# Minibinder swaps against a Paraburkholderia DUF1795 protein

A glutamine, polar among largely hydrophobic neighbours, marks the site where sheet meets helix on this target, a DUF1795 domain-containing protein from Paraburkholderia.

Target: MTVQYAMDEGSITLPAGYTDRTVNIFVQEPLTDGLSNLQVARDTARHDETLDEYVDRQIGLLKRKIKGLSIKSRETVVLAGCDADGIEIETRYNSNGKSVYQRQCAILLANGKALIFTATNTVPFTSAQLAIWRRMIDTFIPA

Starting 70-residue minibinder: MTERQRRRRRRMLRRIVELGEQIIAYLFYGNSAFLIQVLIFMFHQAVRDFEEVMRRWAENGDDDDDEDDD

The two are predicted to dock like this:
Amino acid sequence: MTVQYAMDEGSITLPAGYTDRTVNIFVQEPLTDGLSNLQVARDTARHDETLDEYVDRQIGLLKRKIKGLSIKSRETVVLAGCDADGIEIETRYNSNGKSVYQRQCAILLANGKALIFTATNTVPFTSAQLAIWRRMIDTFIPA
Amino acid sequence: MTERQRRRRRRMLRRIVELGEQIIAYLFYGNSAFLIQVLIFMFHQAVRDFEEVMRRWAENGDDDDDEDDD
């Protein structure tokens, strides 16, 4: 069994058994409008783990590893291109004495794969930035 | 470069290395997509802060105020 892995430049064929640890990092520098950065990362949920359980486990890990991290909100979100709901968390922590604001939205796909979108800011997100974030997430369509 | 500056530089570099080691570990062995993305941003910020401090010291030579970073 093989998998075609698509990139902007083309695709490669992977044998069975590989775990995709790709992290996408998109940046806008200089920032003109919108979000300065967006990240996408992949994970595998535990056997029979629900999205709620997965996110709670991840929150626990974040709190253990990131000193002073606080969860400001945790919401179920509807994703326009997806049959399943996502969970979005709003976090805040300090890095080098400066506040960091993050939003992370996780979805759990049919094969137990998790996909996590993240936007990060060094000031509170504006309404315009949140609208762009919402639109980006709403464009996701599972393969 | 002063001894205070040398100590600050050493701390900043150690933090960068520690973050990088964690990122690599999670990329190869971890199951923590939330955390890896936080670590990547923290690493990015640590490098940018280091570059800014080094630039300021090269230009001014008098940056004793930043000694107590975590």

All structures and outcomes here were predicted by a model, and none was checked at the bench. Each trial altered the incumbent, the best design so far. Swapped residues belong to the binder, and their contact partners to the target.

## Trial 1: Ala33→Tyr

Ala33, early in the second helix, lay against target Ala41, Arg42, Asp43 and Ile116. With tyrosine, predicted affinity fell sharply. The binder could not be placed reliably, probably because the ring lacked room.

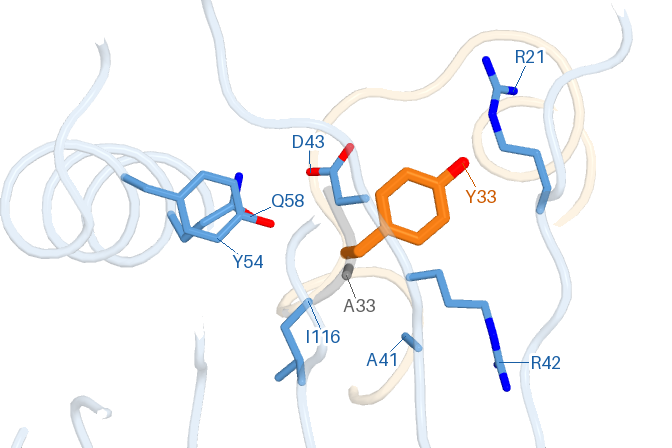
Ala33→Tyr, with the old side chain gray, the new one orange and target residues, including Ala41, Asp43 and Ile116, blue. The close-ups each come from a single predicted structure, whose polar contacts are dashed; the discussion ignores those that don't recur across predictions.

## Trial 2: Phe28→Glu/Val38→Thr/Phe41→Trp

Phe28, in the first helix, grazed target Arg21. In the second, Val38 touched Ile66 and Tyr93, and Phe41 covered Val100 and Thr120. Predicted affinity hardly moved, and the incumbent stayed. Thr38 hydrogen-bonded to Gln102, Trp41 reached Asn37 and Thr122, and the Glu28 backbone bonded to Arg21, without net benefit.

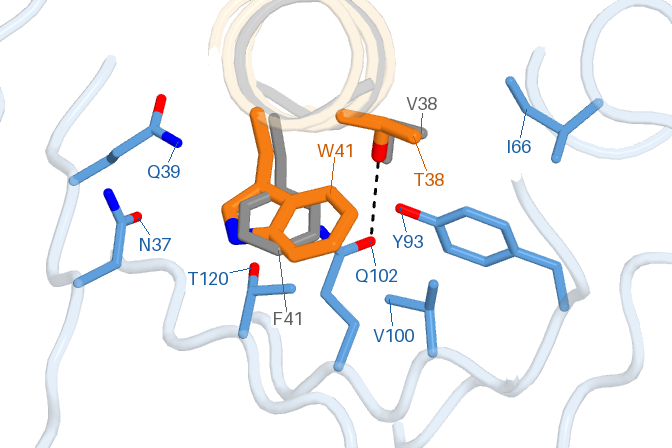
Phe41→Trp and Val38→Thr beside target Ile66, Tyr93, Val100 and Gln102.

## Trial 3: Asn31→His/Gln37→Tyr/Leu39→Met

Gln37 hydrogen-bonded to the target sheet at Gln39, Val40, Ile116 and Thr118. Loop residue Asn31 brushed Asp43, and Leu39 brushed Ile66. By the model, the variant was far less likely to bind. No dependable arrangement emerged; tyrosine may have crowded the sheet, but it was not tested alone.

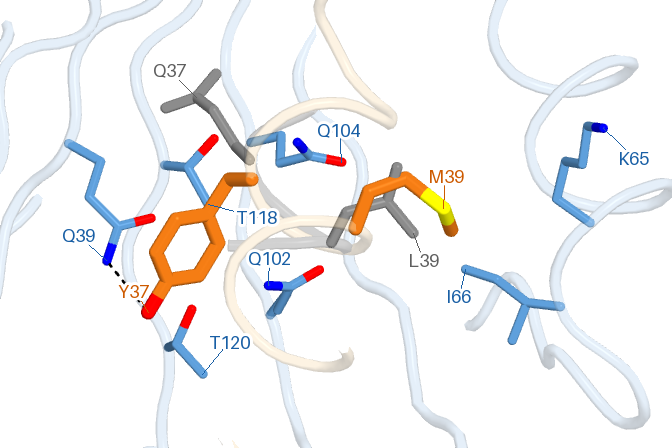
Gln37→Tyr and Leu39→Met near target Gln39, Ile66 and Thr118.

## Trial 4: Val38→Lys

Val38 rested on target Ile66 and Tyr93. The modelled interface deteriorated severely. Lysine found hydrogen bonds to Thr91, Gln102 and Gln104, but these probably could not repay the cost of burying a long, charged side chain.

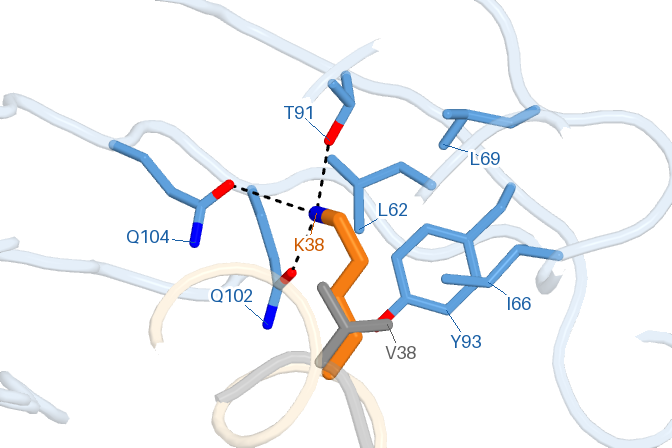
Val38→Lys among target Ile66, Thr91, Tyr93 and Gln102.

## Trial 5: Gln37→Trp

The Gln37 amide bonded to target Thr118 and the backbone of Val40 and Ile116. Tryptophan was expected to reduce affinity greatly. It lay against Ile25 and bonded to Gln39 and Thr120 instead, suggesting that the ring could not fit where the amide had.

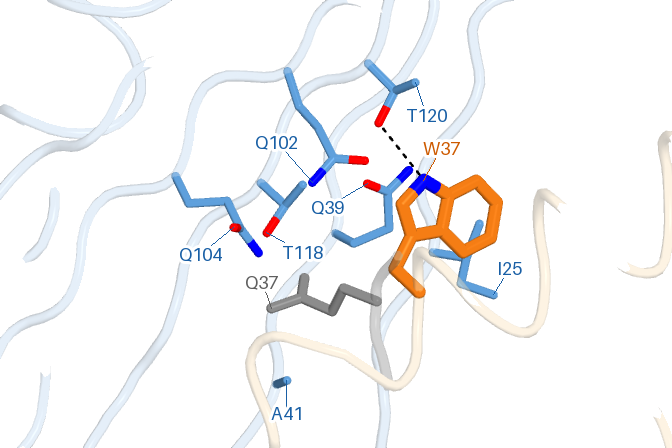
Gln37→Trp with target Ile25, Gln39, Thr118 and Thr120.

## Trial 6: Val38→Thr

Val38 offered only nonpolar contact to target Ile66 and Tyr93. Predicted affinity rose, and this design became the incumbent. Threonine kept that packing and hydrogen-bonded to Gln102, so a valine-sized residue with a hydroxyl apparently suited this partly polar spot. The companion swaps in trial 2 had presumably offset the gain.

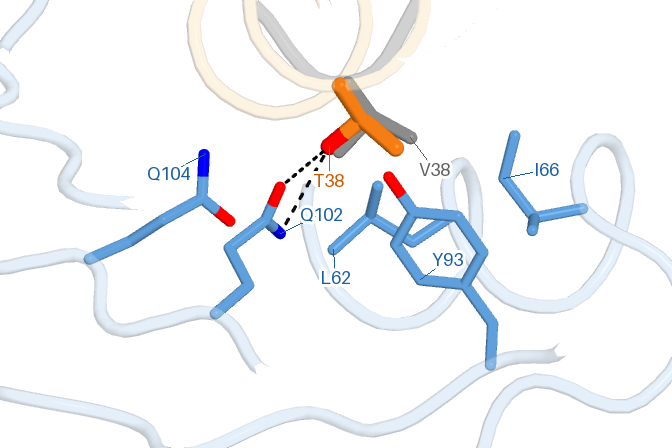
Val38→Thr beside target Ile66, Tyr93 and Gln102.

## Trial 7: Gln37→Thr

Gln37 still reached the target backbone at Val40 and Ile116. Shortening it made the modelled interface deteriorate. Threonine bonded to Gln104 and Thr118 but gave up those backbone partners, seemingly a poor exchange in this setting.

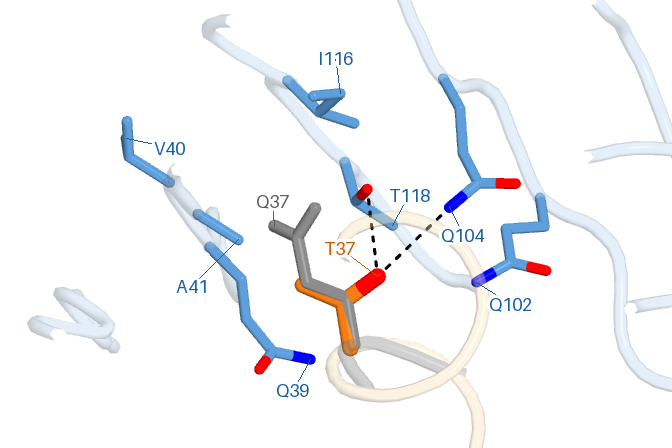
Gln37→Thr with target Val40, Gln104, Ile116 and Thr118.

## Trial 8: Phe28→Glu/Gln37→Ala/Phe41→Trp

The Phe28 backbone bonded to target Arg21, Gln37 bonded to the sheet, and Phe41 touched Asn37, Val100, Thr120 and Thr122. A large fall in predicted affinity followed. Trp41 kept the same partners, Glu28 lost its bond, and Ala37 could form no side-chain hydrogen bonds. That last loss plausibly mattered, though it was not isolated.

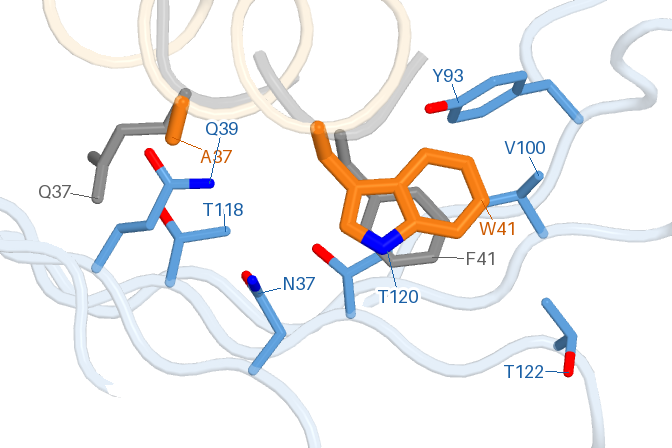
Gln37→Ala and Phe41→Trp near target Gln39, Val100, Thr118 and Thr120.

## Trial 9: Ser32→Gly/Ala33→Val/Phe41→Leu

The backbones of loop residue Ser32 and of Ala33 bonded to target Asp43, while Phe41 covered the patch around Val100. The model made binding much less likely. Both Asp43 bonds disappeared, and Leu41 touched only Gln39 and Thr120. A looser loop, crowding by valine or loss of the ring could each have contributed.

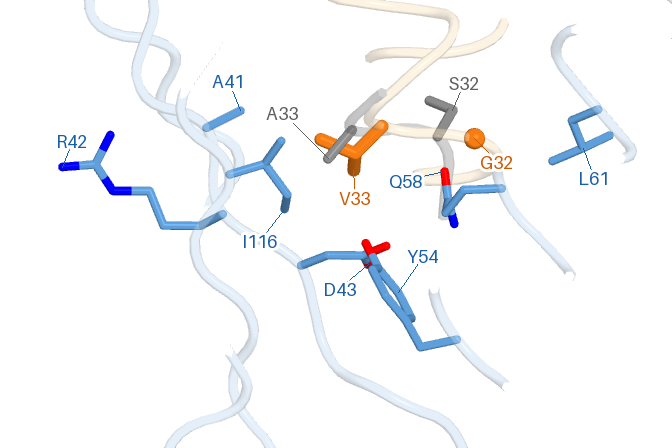
Ala33→Val and Ser32→Gly beside target Asp43, Gln58 and Ile116.

## Trial 10: Ser32→Ala

Ser32 held target Asp43 through its backbone. Predicted affinity was essentially unchanged, and the swap was not kept. Alanine made the same bond, suggesting that the hydroxyl was dispensable.

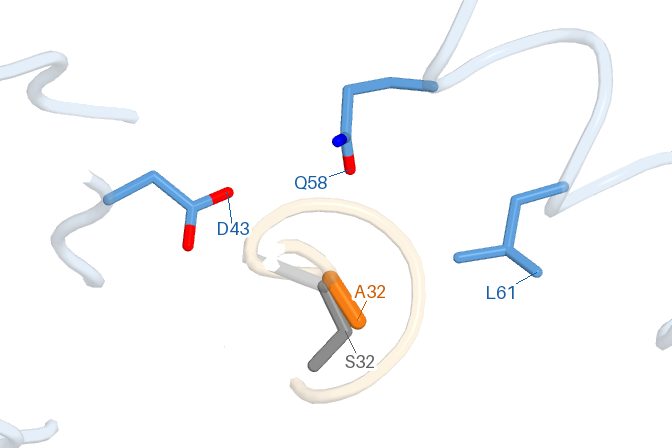
Ser32→Ala with target Asp43, Gln58 and Leu61.

## Trial 11: Tyr29→Arg/Gln37→Thr/Asp49→Asn

Tyr29, ending the first helix, made a backbone bond to target Arg21, and Gln37 bonded to the sheet. Farther along the second helix, Asp49 bonded to Asn96 and formed a salt bridge with Lys98. The modelled interface improved, and all three swaps entered the incumbent.

Arg29 kept the backbone bond, Thr37 bonded to Gln104 and Thr118, and Asn49 simply rested on Asn96. Elsewhere, binder Ala33 gained a backbone bond to Gln58, and binder Phe34 reached Val55. Since Gln37→Thr alone had been unfavourable, one or both companions probably made the difference, but the contacts did not show how.

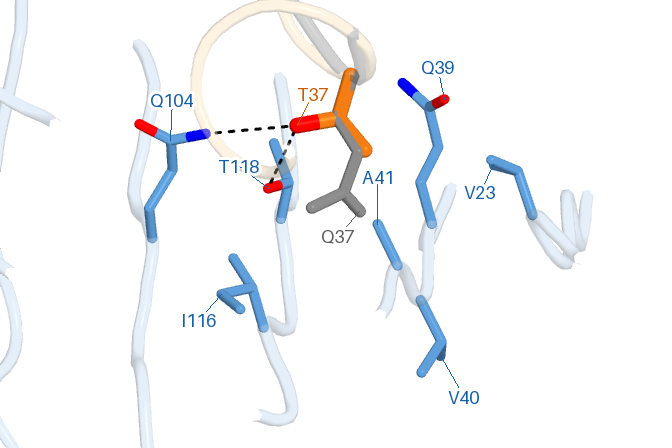
Gln37→Thr among target Gln39, Gln104 and Thr118.

## Trial 12: Glu3→Pro

Glu3, near the binder's N-terminus, had no lasting contact with the target. The modelled interface held level, and the incumbent remained. Proline made no steady contact either, and was probably tolerated because a helix's first turn accommodates it.

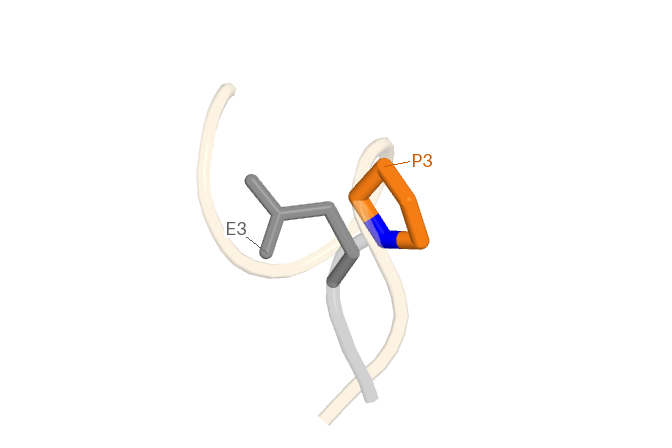
Glu3→Pro, with no target residue near enough to draw.

## Trial 13: Phe28→Glu/Asn31→Gly/Phe41→Trp

Phe28 bonded to target Arg21, Asn31 bonded to Asp43, Arg57 and Gln58, and Phe41 lay on Val100, Thr120 and Thr122. Together the swaps were expected to reduce affinity steeply. Trp41 added Asn37, but Glu28 and Gly31 retained only glancing contacts. Glycine may have loosened the loop, although its share could not be separated.

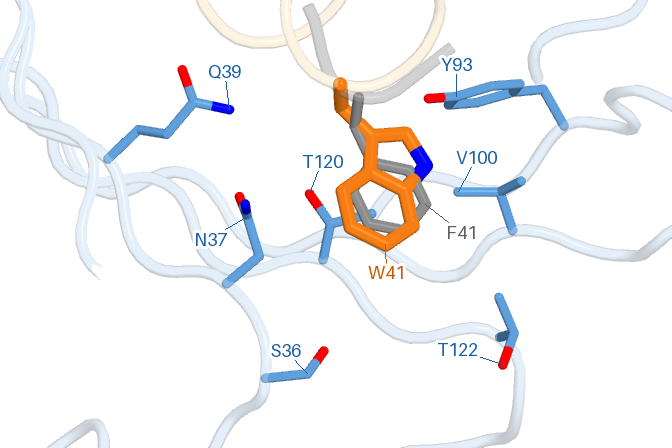
Phe41→Trp beside target Asn37, Val100, Thr120 and Thr122.

## Trial 14: Gly30→Val/Ala33→Tyr/Leu39→Phe

Loop residue Gly30 skimmed target Arg21 and Asp43, Ala33 nestled against Ala41 and Ile116, and Leu39 touched Ile66. Binding became far less likely, by the model, which found no trustworthy placement. Tyr33 had done the same alone and may have been sufficient here.

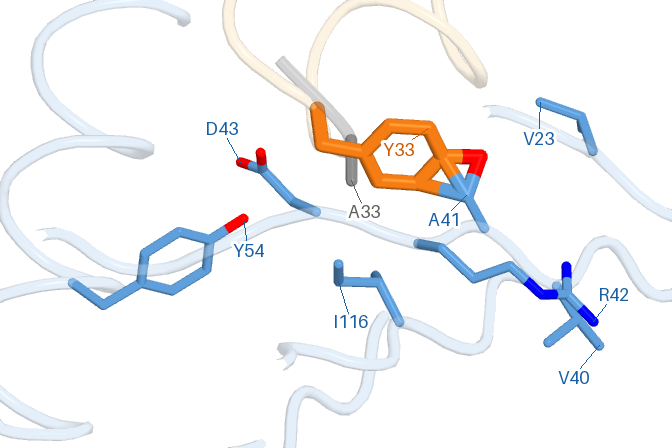
Ala33→Tyr near target Ala41, Asp43, Tyr54 and Ile116.

## Trial 15: Leu27→Tyr/Asn31→Arg/Leu35→Phe

The Leu27 backbone bonded to target Arg21, and Asn31 tied the loop to Asp43, Arg57 and Gln58. Leu35 lay along Leu61, Leu62, Lys65 and Ile66. Predicted affinity dropped a long way. Tyr27 and Arg31 lost those bonds, and Phe35 lost Leu61, so the larger side chains may have unseated the loop.

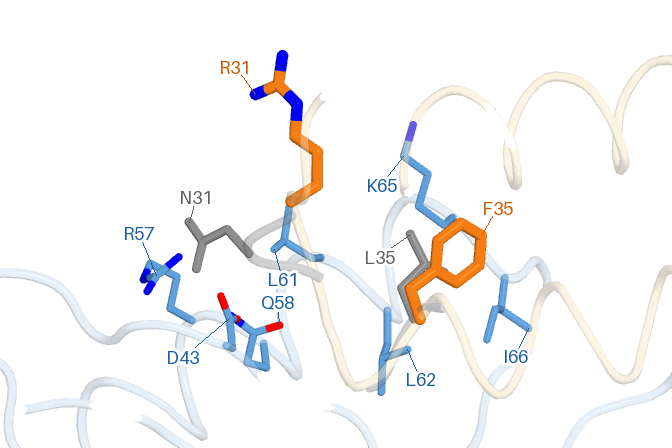
Leu35→Phe and Asn31→Arg with target Asp43, Arg57, Leu61 and Leu62.

## Trial 16: Ala33→Leu/Phe34→Trp/Leu39→Val

Ala33 touched target Ala41 and Ile116, Phe34 filled the pocket between helix and sheet, and Leu39 met Ile66. The modelled interface deteriorated greatly. Leu33 shifted onto Arg42 and Asp43, Trp34 stayed in the pocket, and Val39 lost steady contact. Added bulk at neighbouring positions was a plausible cause.

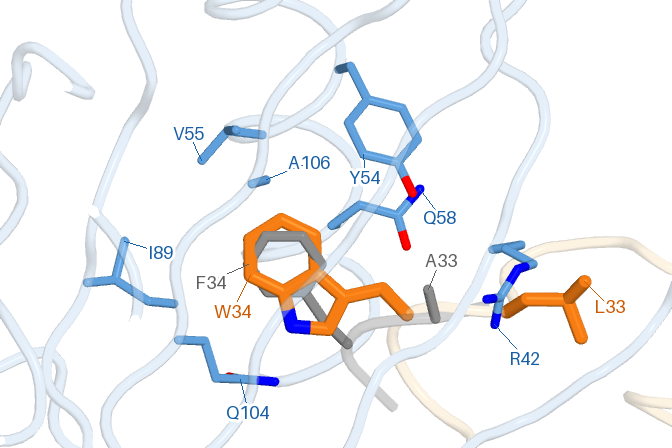
Phe34→Trp and Ala33→Leu among target Arg42, Tyr54, Ile89 and Gln104.

## Trial 17: Phe34→Trp

Phe34 was enclosed by target Tyr54, Val55, Gln58, Leu62, Ile89, Gln104, Ala106 and Ile116. With this swap alone, predicted affinity fell heavily. Tryptophan kept all but Leu62, yet binder Asn31 lost its bonds to Asp43, Arg57 and Gln58. The larger ring probably displaced the adjoining loop.

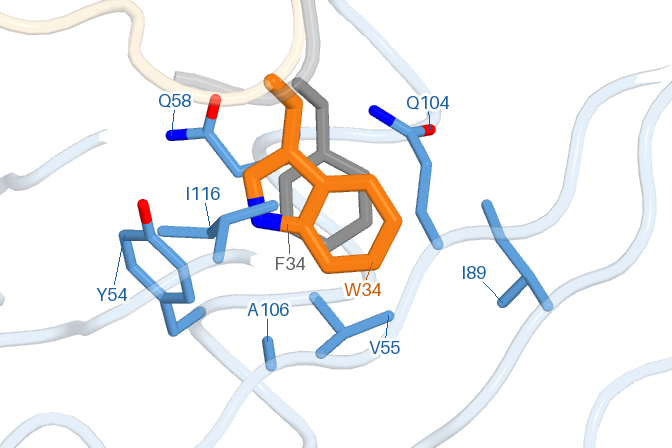
Phe34→Trp with target Tyr54, Gln58, Ile89 and Gln104.

## The final design and what the target wants

The best design came from trial 11 and carried Tyr29→Arg/Gln37→Thr/Val38→Thr/Asp49→Asn. Its interface was confidently modelled and much improved over the start.

Final sequence: MTERQRRRRRRMLRRIVELGEQIIAYLFRGNSAFLITTLIFMFHQAVRNFEEVMRRWAENGDDDDDEDDD

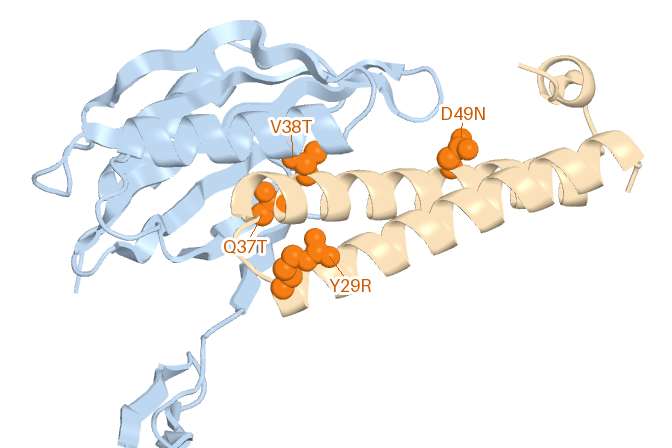
The final complex, with the target pale blue, the binder pale orange and side chains that differ from the start as orange spheres.

The predictions favoured a closely fitted second helix on the binder: tiny Ala33 against the sheet, Phe34 in the pocket beside target Gln104, and Leu35 along the target helix. Position 38 did best with threonine, small, neutral and able to bond to target Gln102. Position 37 suited a modest polar side chain, either glutamine or, alongside Arg29 and Asn49, threonine. Binder Leu39, Ile40, Phe41 and Met42 completed the hydrophobic face, while residues 27 to 33 held target Arg21, Asp43 and Gln58 through backbone bonds.

The predictions disfavoured bulk at binder positions 33 and 37, tryptophan at 34 and lysine at 38. Every combination that replaced Asn31 also fared poorly, and none containing Trp41 brought a gain.